# Fitting a nanobody to aq_1241

This site on aq_1241, an uncharacterized protein from Aquifex aeolicus, sets greasy methionines and aromatic rings beside loops rich in glutamate and lysine. A binder has to cover the nonpolar surface without stranding charged groups away from water.

Target sequence: MKWIFLLLSLLIYSCQELPKKYQTPEGKKILEKYKKQYVKGVVILDDKLKEKIPKGERYLIIAVMKEGSSRPVAVLRVKNPDFPYRFKITGKHKIVPEDFIEGKLMLTARISKEPTAGFKRGDLYGFAQAQAGDEDVKILINQVFEEKEK

Starting nanobody (VHH): EVQLVESGGGVVQPGGSLRLSCAASGFNIQIYFMYWYRQAAGIERELIARINMFGTGKYVDSVKGRFTISRDNSENTMYLQMNSLRAEDTGLYYCAKSRDPLFADDPDIWGQGTLVTVSS

The predicted pose of the binder on its target:
């Protein structure tokens, strides 16, 4: 019988309403924006590039550009990925916390020996357009990055 | 090798139009920010237009509404459509690319320039 009272007290304390600031029309819009602040999909490696994958330690870097930005708004880094690679990019992957993953997106996936933001000679890459909240984005890695002329 | 080659400059009357081309080789223009700069005699080179990965252009006020930046990713070529040309548009027009993919940073590769002369 004492276990029943403990369960009842947990239920009482677990009932939570949304904060008042999210109950207005403006607040509900912000909440919906946060709910759609993600993108999901799969990274596929073109068969022609399988022989070009770096040997040893390697990284998959998925960068998210949104329309109007001058730099990526989010980045996901994966050590030693297997392909096809299923991904979910959310608000925790944002570079600047105050930014939003919203609207039209361009996702760039690349395979590199280094987990850095900069492209390196021999990196394999591809890109796809998306919308925030998309769940079935397919990114085909089908290109090789050439080193810039010295 | 990484190259940018401008073309399409020439002599035109005030109020006329020109279309400049910037053919890129050795890199994929779609992952870079691409730029048009111009240089009038005795003035430092100035940025006039920028295009992002989405194909969205941004412009300085002096050309906004008259100039349109665009690109054809399948031809790896960027364009500048210039309408309602004025004498102050006279100068050398350069295309350039951002140093790093995905970042709108300072250009590292430039074309040779194409001359635009607006005179009556």
């Amino acid at each position: 019988m004492k276990w029943i009272f403990l369960l009842l007290s947990l239920l009482i304390y677990s009932c939570q309403e949304l904060p008042k600031k999210y109950q207005t029309p403006e607040g509900k819009k912000i909440l919906e924006k946060y709910k759609k602040q993600y993108v999901k999909g799969v990274v596929i490696l073109d068969d022609k590039l399988k022989e070009k994958i770096p040997k040893g330690e390697r990284y998959l870097i998925i960068a998210v550009m949104k329309e109007g930005s001058s730099r990526p708004v989010a980045v996901l880094r994966v050590k030693n990925p297997d392909f096809p690679y299923r991904f979910k990019i959310t608000g925790k992957h944002k570079i600047v916390p105050e930014d939003f993953i919203e609207g039209k997106l361009m996702l760039t996936a690349r395979i590199s020996k280094e987990p850095t933001a900069g492209f390196k000679r021999g990196d394999l890459y591809g890109f796809a357009q998306a919308q925030a909240g998309d769940e079935d984005v397919k990114i085909l890695i089908n290109q090789v990055f050439e080193e810039k002329e010295k | 090798e990484v190259q940018l080659v401008e073309s399409g400059g020439g002599v035109v009357q005030p109020g006329g139009s020109l279309r400049l081309s910037c053919a890129a080789s050795g890199f994929n223009i779609q992952i870079y920010f691409m730029y048009w700069y111009r240089q009038a005699a005795g003035i430092e080179r100035e940025l006039i237009a920028r295009i992002n990965m989405f194909g969205t252009g941004k412009y300085v006020d002096s050309v906004k509404g008259r100039f349109t930046i665009s690109r054809d990713n399948s031809e790896n070529t960027m364009y500048l459509q210039m309408n309602s040309l004025r004498a102050e548009d006279t100068g050398l027009y350069y295309c350039a690319k951002s140093r790093d993919p995905l970042f709108a940073d300072d250009p590292d590769i430039w074309g040779q320039g194409t001359l635009v002369t607006v005179s009556s």

All structures and outcomes here are computed, and none has been tested at the bench. Each mutant is made from the best design so far, the incumbent, and compared with it. Residues belong to the binder unless marked as the target's, and numbering is sequential along each chain.

## 1. p.Ile31Val, p.Phe54Val, p.Ala104Thr

In CDR1, Ile31 meets the target's aromatic patch: Phe119, Tyr125, Phe127 and Phe145. In CDR2, Phe54 lies against target Met65–Glu67 and Lys104–Met106. In CDR3, Ala104 pairs backbones with target Ser70. Do these mutations tend to improve or spoil binding?

Prediction: They tend to spoil it. Val31 reaches only target Phe127, and Val54 loses target Leu105 and Met106, while Thr104 keeps the backbone bond. The valines probably leave nonpolar surface uncovered.

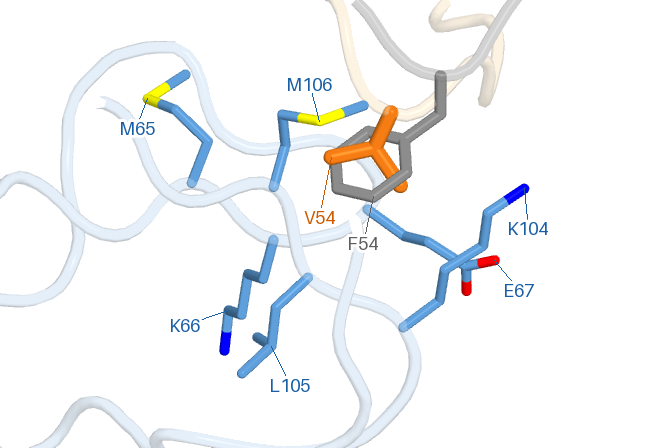
The p.Phe54Val mutation, old side chain gray and new orange, with target Met65–Glu67 and Lys104–Met106 in blue. Throughout, dashed lines are the polar contacts of just the one model drawn; a bond that most other predictions lack is treated as absent in the text.

## 2. p.Asn52Leu, p.Phe54Tyr, p.Leu102Met

Asn52 in CDR2 grazes target Gly68, Phe54 spans its two target segments, and Leu102 in CDR3 touches target Met65, Pro72 and Phe119. Does binding get worse or better?

Prediction: Worse, most likely. Leu52 rests on target Gly68, Tyr54 hydrogen-bonds to the target's Leu105 backbone but leaves its Met65, and Met102 moves toward target Met106 and Thr108. The whole binder shifts, perhaps to accommodate the new hydroxyl.

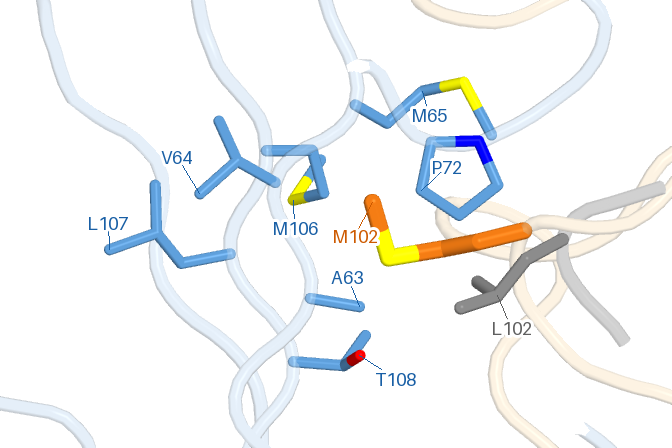
The p.Leu102Met mutation near target Met65, Pro72, Met106 and Thr108.

## 3. p.Ile31Val, p.Phe103Val, p.Asp108Gly

Ile31 covers the aromatic patch. In CDR3, Phe103 leans on target Arg71 and Pro72, and Asp108 has no lasting partner. How does this mutant look for binding?

Prediction: Poor; binding deteriorates. Val31 again keeps only target Phe127, while Val103 and Gly108 merely brush target Ser70 and Glu149. Lost packing at 31 and 103 is a plausible cause.

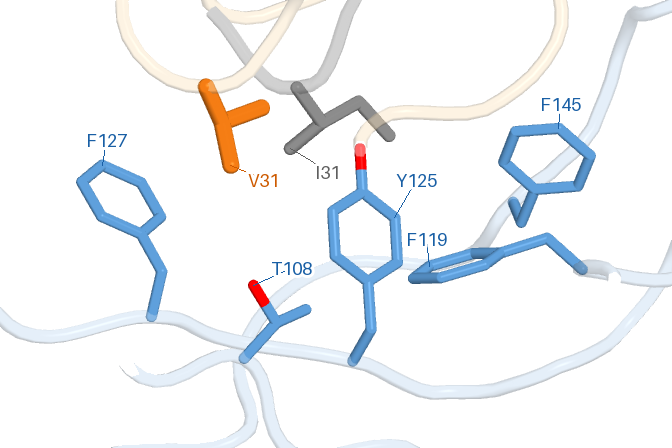
The p.Ile31Val mutation with target Phe119, Tyr125, Phe127 and Phe145.

## 4. p.Gly26Lys, p.Ile31Leu, p.Phe33Ser

Within CDR1, Gly26 skims target Glu146, Ile31 covers the patch, and Phe33 touches target Met65 and Ser70. If built, would this mutant bind better than the incumbent?

Prediction: Probably not; they would be about even. Lys26 stays peripheral and Ser33 loses contact, so the Phe33 ring seems dispensable here. Leu31 retains the whole patch, suggesting that leucine has the reach valine lacks.

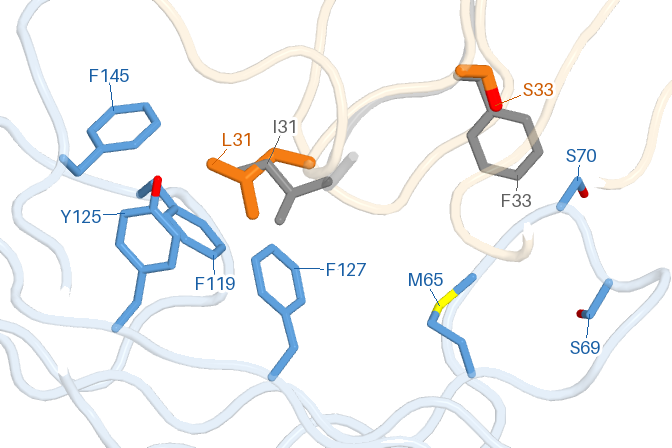
The p.Ile31Leu and p.Phe33Ser mutations near target Met65, Ser70, Tyr125 and Phe127.

## 5. p.Asn28Pro, p.Met53Val, p.Ala104Asp

Asn28 in CDR1 hydrogen-bonds to target Gln143, Met53 in CDR2 touches target Met106, and Ala104 pairs with target Ser70. Would I regret ordering this mutant?

Prediction: No, binding improves greatly, and all three mutations enter the incumbent. Pro28 lies against target Tyr125 and Phe127, while Val53 and Asp104 keep their predecessors' contacts. Asn52 gains a hydrogen bond to target Glu67, though Ile31 loses part of the patch. Proline suits aromatic faces and may stiffen the loop, but its contribution is not isolated.

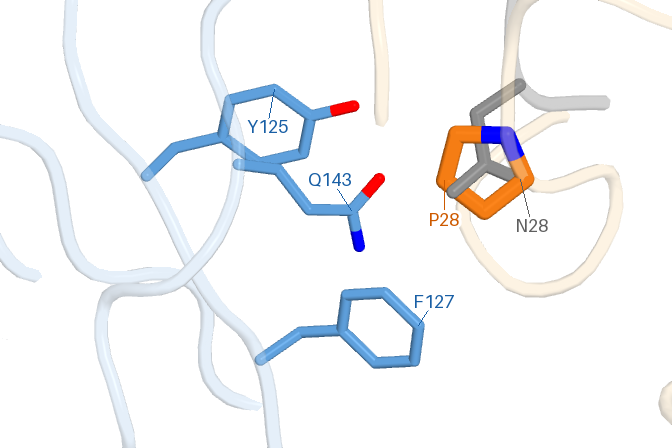
The p.Asn28Pro mutation beside target Tyr125, Phe127 and Gln143.

## 6. p.Gln30Tyr, p.Phe33Thr, p.Pro101Met

Gln30 in CDR1 contacts target Met106 and Phe127, Phe33 meets target Met65 and Ser70, and Pro101 in CDR3 sits on target Phe119. What happens to recognition?

Prediction: It suffers badly. No reliable bound arrangement emerges, so new contacts cannot be read. Crowding at 30 or a loosened CDR3 could be responsible.

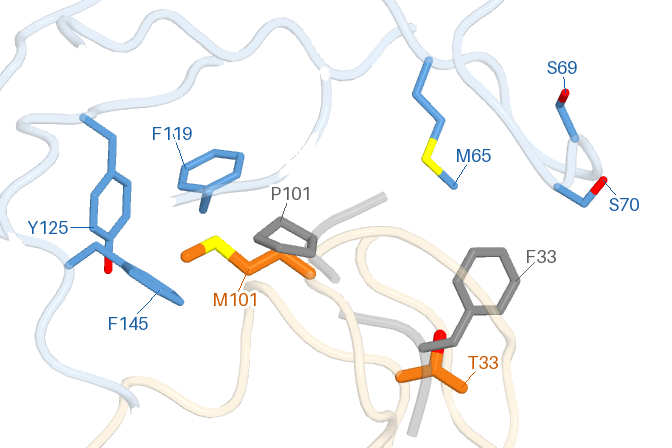
The p.Pro101Met and p.Phe33Thr mutations with target Met65, Ser70 and Phe119.

## 7. p.Phe54Trp, p.Arg99Gln, p.Asp104Ser

Phe54 fills its site by target Met65 and Met106. In CDR3, the backbones of Arg99 and Asp104 bond to target Lys148 and Ser70, respectively. Does this set tend to improve or spoil binding?

Prediction: It tends to spoil it severely. The binder's placement becomes uncertain. Tryptophan may be too large for the site, though there are no contacts to confirm this.

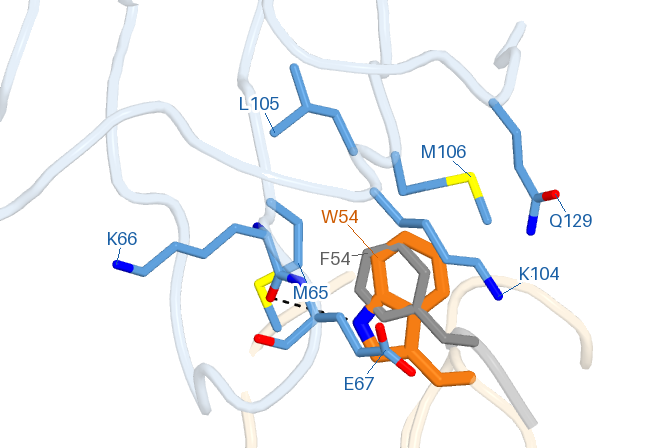
The p.Phe54Trp mutation with target Met65–Glu67 and Lys104–Met106.

## 8. p.Ser98Ala, p.Phe103Trp, p.Asp106Pro

Of these CDR3 residues, only Phe103 steadily touches the target, at its Arg71 and Pro72. How does binding look?

Prediction: Poor; it weakens. Trp103 keeps the same partners, and Ala98 and Pro106 find none. Elsewhere, Val53 leaves target Met106 and Glu1 nears the like-charged target Glu149. The local contacts do not explain the decline.

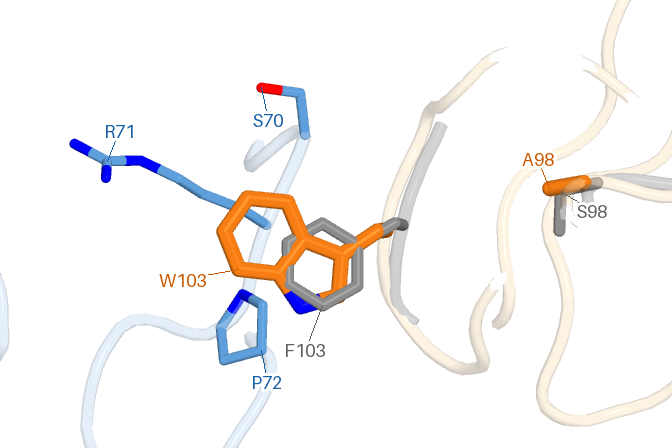
The p.Phe103Trp and p.Ser98Ala mutations with target Ser70, Arg71 and Pro72.

## 9. p.Phe27Asn, p.Ile31His, p.Thr56Asn

Phe27 in CDR1 grazes target Glu147, Ile31 contacts target Tyr125 and Phe127, and Thr56 in CDR2 hydrogen-bonds to target Glu67. What is the outlook for binding?

Prediction: Very poor; it deteriorates sharply. Asn56 preserves the bond and Asn27 makes only glancing contact, but His31 trades target Tyr125 for Met106. The binder shifts and Pro28 leaves the patch, possibly because histidine is too polar there.

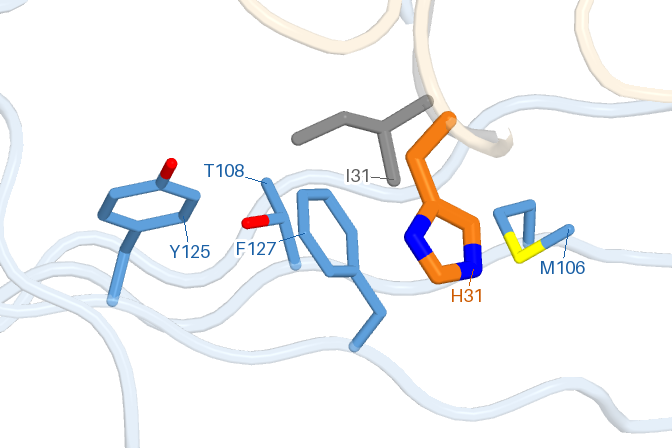
The p.Ile31His mutation near target Met106, Tyr125 and Phe127.

## 10. p.Pro28Ala, p.Gln30Tyr, p.Thr56Ala

Pro28 and Gln30 both touch target Phe127, and Thr56 bonds to target Glu67. Assuming it were built, would this mutant outbind the incumbent?

Prediction: Probably not; it would fall far short. The modelled complex is too uncertain to inspect. Removing both the proline ring and the threonine hydroxyl may weaken two loops at once, and Tyr30 is again a suspect.

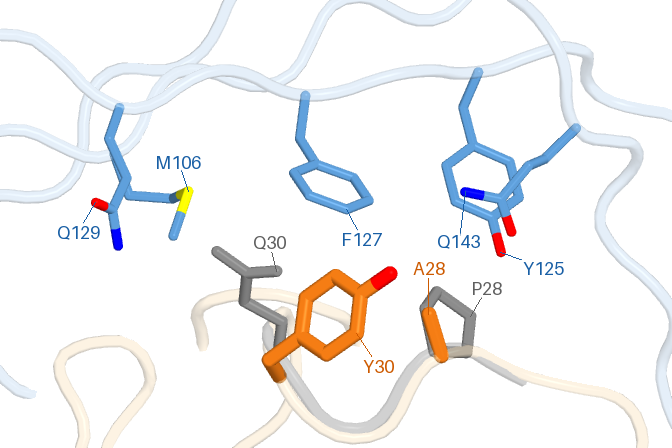
The p.Gln30Tyr and p.Pro28Ala mutations with target Met106, Tyr125 and Phe127.

## 11. p.Pro28Asn, p.Phe33Tyr, p.Pro101Ile

Both prolines rest on the aromatic patch, and Phe33 meets target Met65 and Ser70. Is this an order I would regret?

Prediction: Probably; binding gets much worse. No dependable docking is found. The starting design docks with Asn28, so that reversion alone seems an incomplete explanation, and Tyr33 or Ile101 probably contributes.

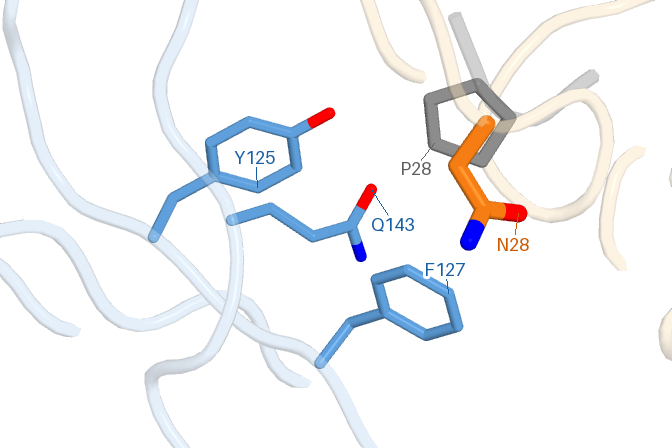
The p.Pro28Asn mutation with target Tyr125, Phe127 and Gln143.

## 12. p.Tyr32Trp, p.Phe33Gln, p.Phe54Leu

Tyr32 in CDR1 hydrogen-bonds to target Glu147, while Phe33 and Phe54 share target Met65. How is recognition affected?

Prediction: It suffers greatly. Trp32 exchanges the bond for contact with target Phe145, Gln33 hardly reaches the surface, and Leu54 leaves target Met65 for Gln129. Losing both rings around that methionine may be the cost.

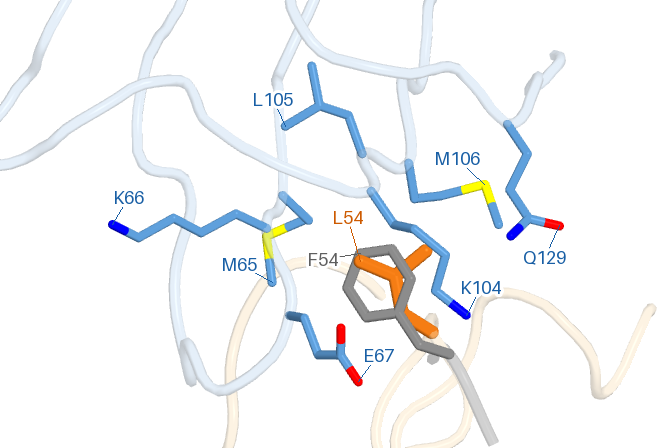
The p.Phe54Leu mutation near target Met65, Met106 and Gln129.

## 13. p.Phe27Lys, p.Phe54Arg, p.Lys97Arg

Phe27 brushes target Glu147, which forms a salt bridge with Lys97 in CDR3. Phe54 lies against target Met65 and its neighbours. Do these mutations tend to help or harm binding?

Prediction: They tend to harm it heavily. Lys27 pairs with target Glu146, and Arg54 hydrogen-bonds to target Leu105 and Gln129. However, Arg54 loses target Met65, Arg97 gives up the bridge and nears the positive target Lys148, and Pro28 leaves the patch. The new polar bonds apparently cannot repay those losses.

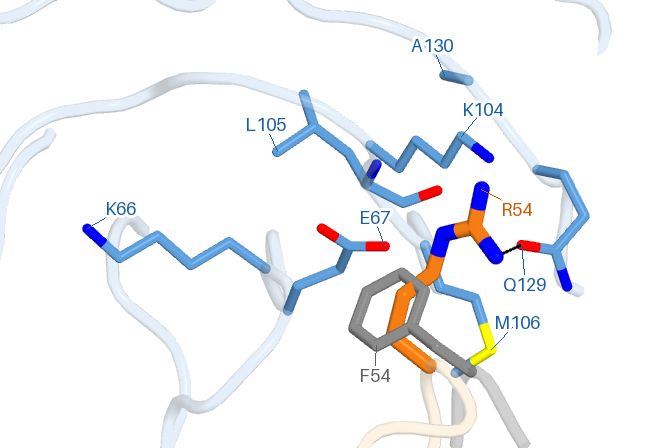
The p.Phe54Arg mutation beside target Glu67, Leu105 and Gln129.

## 14. p.Phe33Ser, p.Arg99His, p.Pro101Trp

Phe33 touches target Met65 and Ser70, Arg99's backbone bonds to target Lys148, and Pro101 meets target Phe119. Is binding better or worse?

Prediction: Far worse, most likely. The binder cannot be placed with confidence. Ser33 is tolerated in mutant 4, so suspicion falls on His99 and the bulky Trp101.

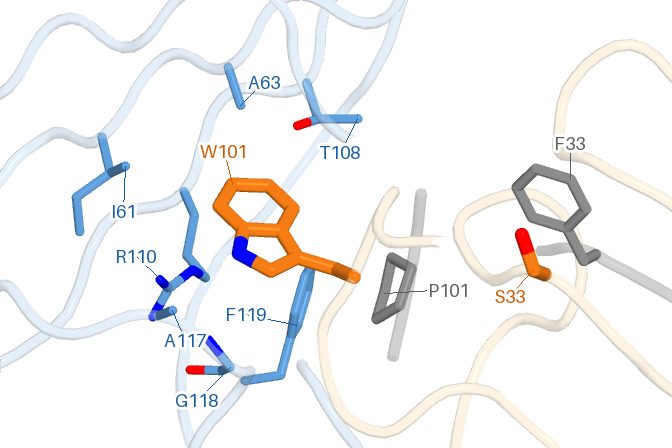
The p.Pro101Trp and p.Phe33Ser mutations with target Thr108, Arg110 and Phe119.

## 15. p.Gln30Met, p.Tyr32Lys, p.Phe33Ser

Gln30 lies on target Met106 and Phe127, Tyr32 bonds to target Glu147, and Phe33 contacts target Met65 and Ser70. How does this combination look?

Prediction: Very poor; binding falls steeply. Met30 adds target Gln129 and Lys32 forms a salt bridge with target Glu147, but Ser33 disengages. Losses nearby may matter more: Pro28 leaves target Tyr125, and Asn52 releases target Glu67.

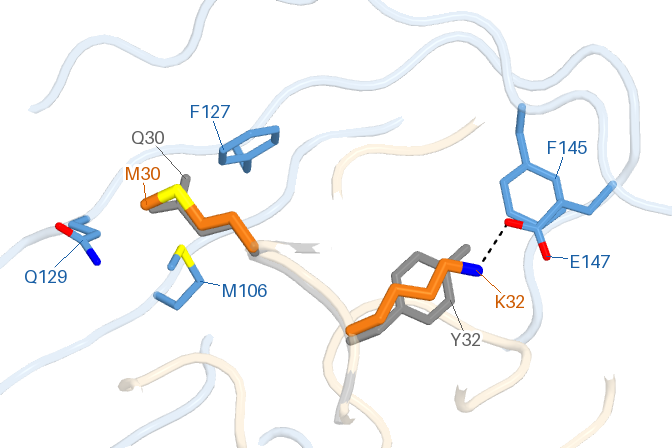
The p.Gln30Met and p.Tyr32Lys mutations near target Met106, Phe127 and Glu147.

## 16. p.Asp100Asn, p.Phe103Tyr, p.Asp108Ser

In CDR3, Asp100 forms a salt bridge with target Lys148, Phe103 leans on target Arg71 and Pro72, and Asp108 sits near target Glu147. Would this mutant beat the incumbent at binding?

Prediction: Most likely, yes, and all three mutations carry forward. Asn100 hydrogen-bonds to the target's Phe119 backbone, Tyr103 keeps the ring contacts, and Ser108 bonds to target Glu147. Replacing repulsion between acids with a hydrogen bond plausibly helps, though the mutations share the credit.

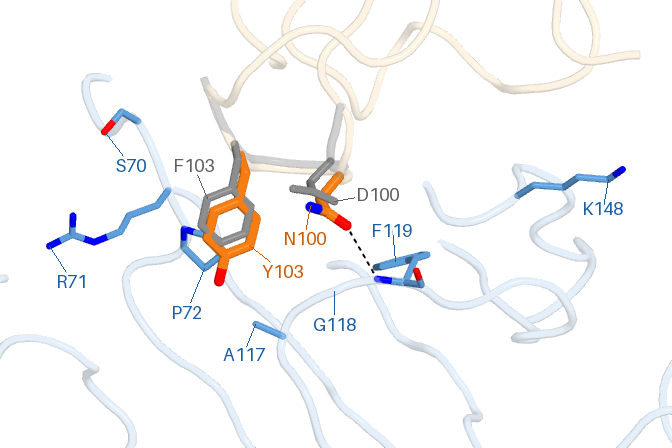
The p.Phe103Tyr and p.Asp100Asn mutations with target Arg71, Pro72, Phe119 and Lys148.

## 17. p.Tyr32Phe, p.Leu102Gly, p.Asp105Glu

Tyr32 now just grazes target Phe145. Leu102 contacts target Ala63, Met65, Pro72, Met106 and Thr108, while Asp105 in CDR3 has no steady partner. Would I regret ordering this one?

Prediction: No, binding improves, and this mutant becomes the incumbent. Phe32 settles against target Phe145, Gly102 makes only faint contact, and Glu105 remains free. Arg99 gains salt bridges to target Glu147 and Glu149. Glycine may let CDR3 rearrange enough to offset the lost packing.

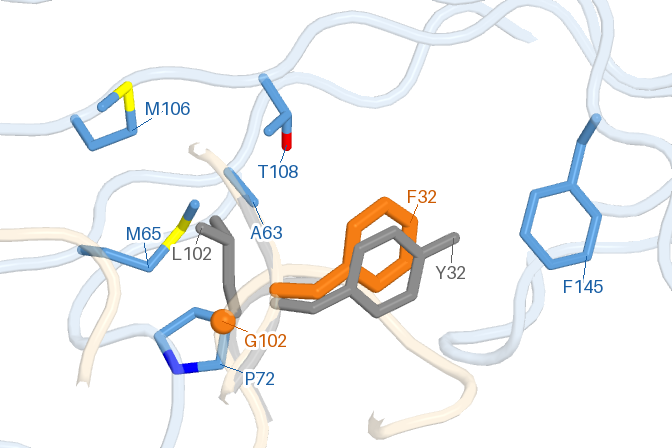
The p.Leu102Gly and p.Tyr32Phe mutations with target Met65, Pro72 and Phe145.

## 18. p.Asn52Asp, p.Tyr103Arg, p.Asp106Pro

Asn52 bonds to target Glu67, Tyr103 rests on target Arg71 and Pro72, and Asp106 makes no lasting contact. What is the effect on recognition?

Prediction: It looks essentially the same, and the incumbent stays. Asp52 and Thr56 lack the bonds to target Glu67, Arg103 keeps target Pro72, and Pro106 remains free. A new backbone bond between Gly102 and target Arg71 may compensate.

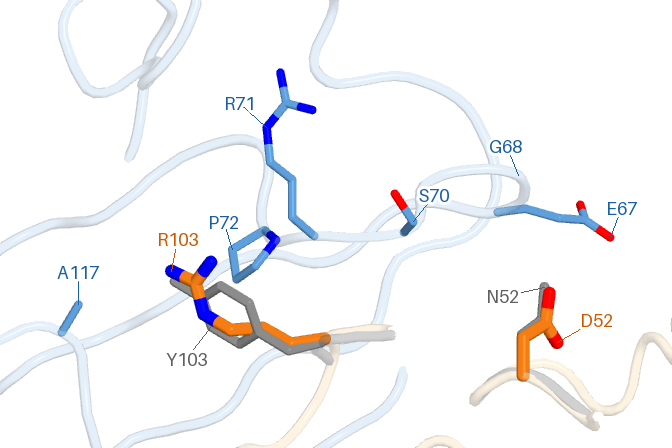
The p.Tyr103Arg and p.Asn52Asp mutations near target Glu67, Arg71 and Pro72.

## What this target wants

The best design is mutant 17, which also carries the mutations of mutants 5 and 16. It is predicted to bind far better than the start.

Final sequence: EVQLVESGGGVVQPGGSLRLSCAASGFPIQIFFMYWYRQAAGIERELIARINVFGTGKYVDSVKGRFTISRDNSENTMYLQMNSLRAEDTGLYYCAKSRNPGYDEDPSIWGQGTLVTVSS

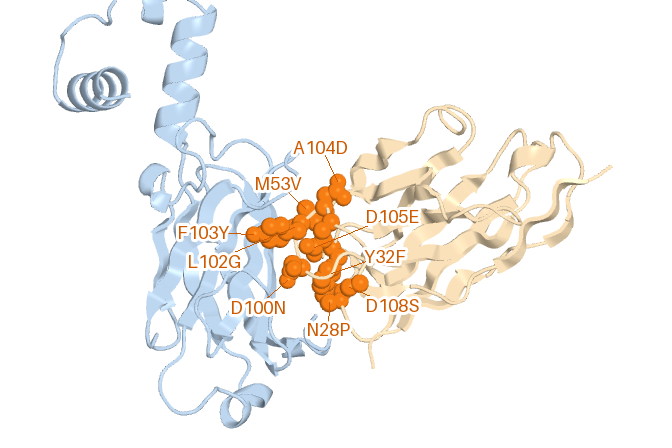
The final complex, target pale blue and binder pale orange, with side chains that differ from the start as orange spheres.

The predictions favor nonpolar cover for the target's aromatic patch: Pro28 and a full-sized aliphatic residue at 31 on target Tyr125 and Phe127, Phe32 on target Phe145, and Pro101 on target Phe119. They also favor keeping Gln30 on target Met106 and Phe127, and Phe54 against target Met65 and Met106.

At the charged edge, they favor Lys97, Arg99 and a neutral Ser108 around target Glu147, with Asn100 bonding to the target's backbone. Tyrosine suits position 103, although arginine is tolerated in one combination. Position 104 pairs backbones with target Ser70, and 102 can do without a side chain.

The predictions discourage shrinking 31 to valine, replacing Phe54 or either interface proline, and buying a salt bridge at the expense of central packing. Because the mutations always come in groups, each of these preferences remains an inference.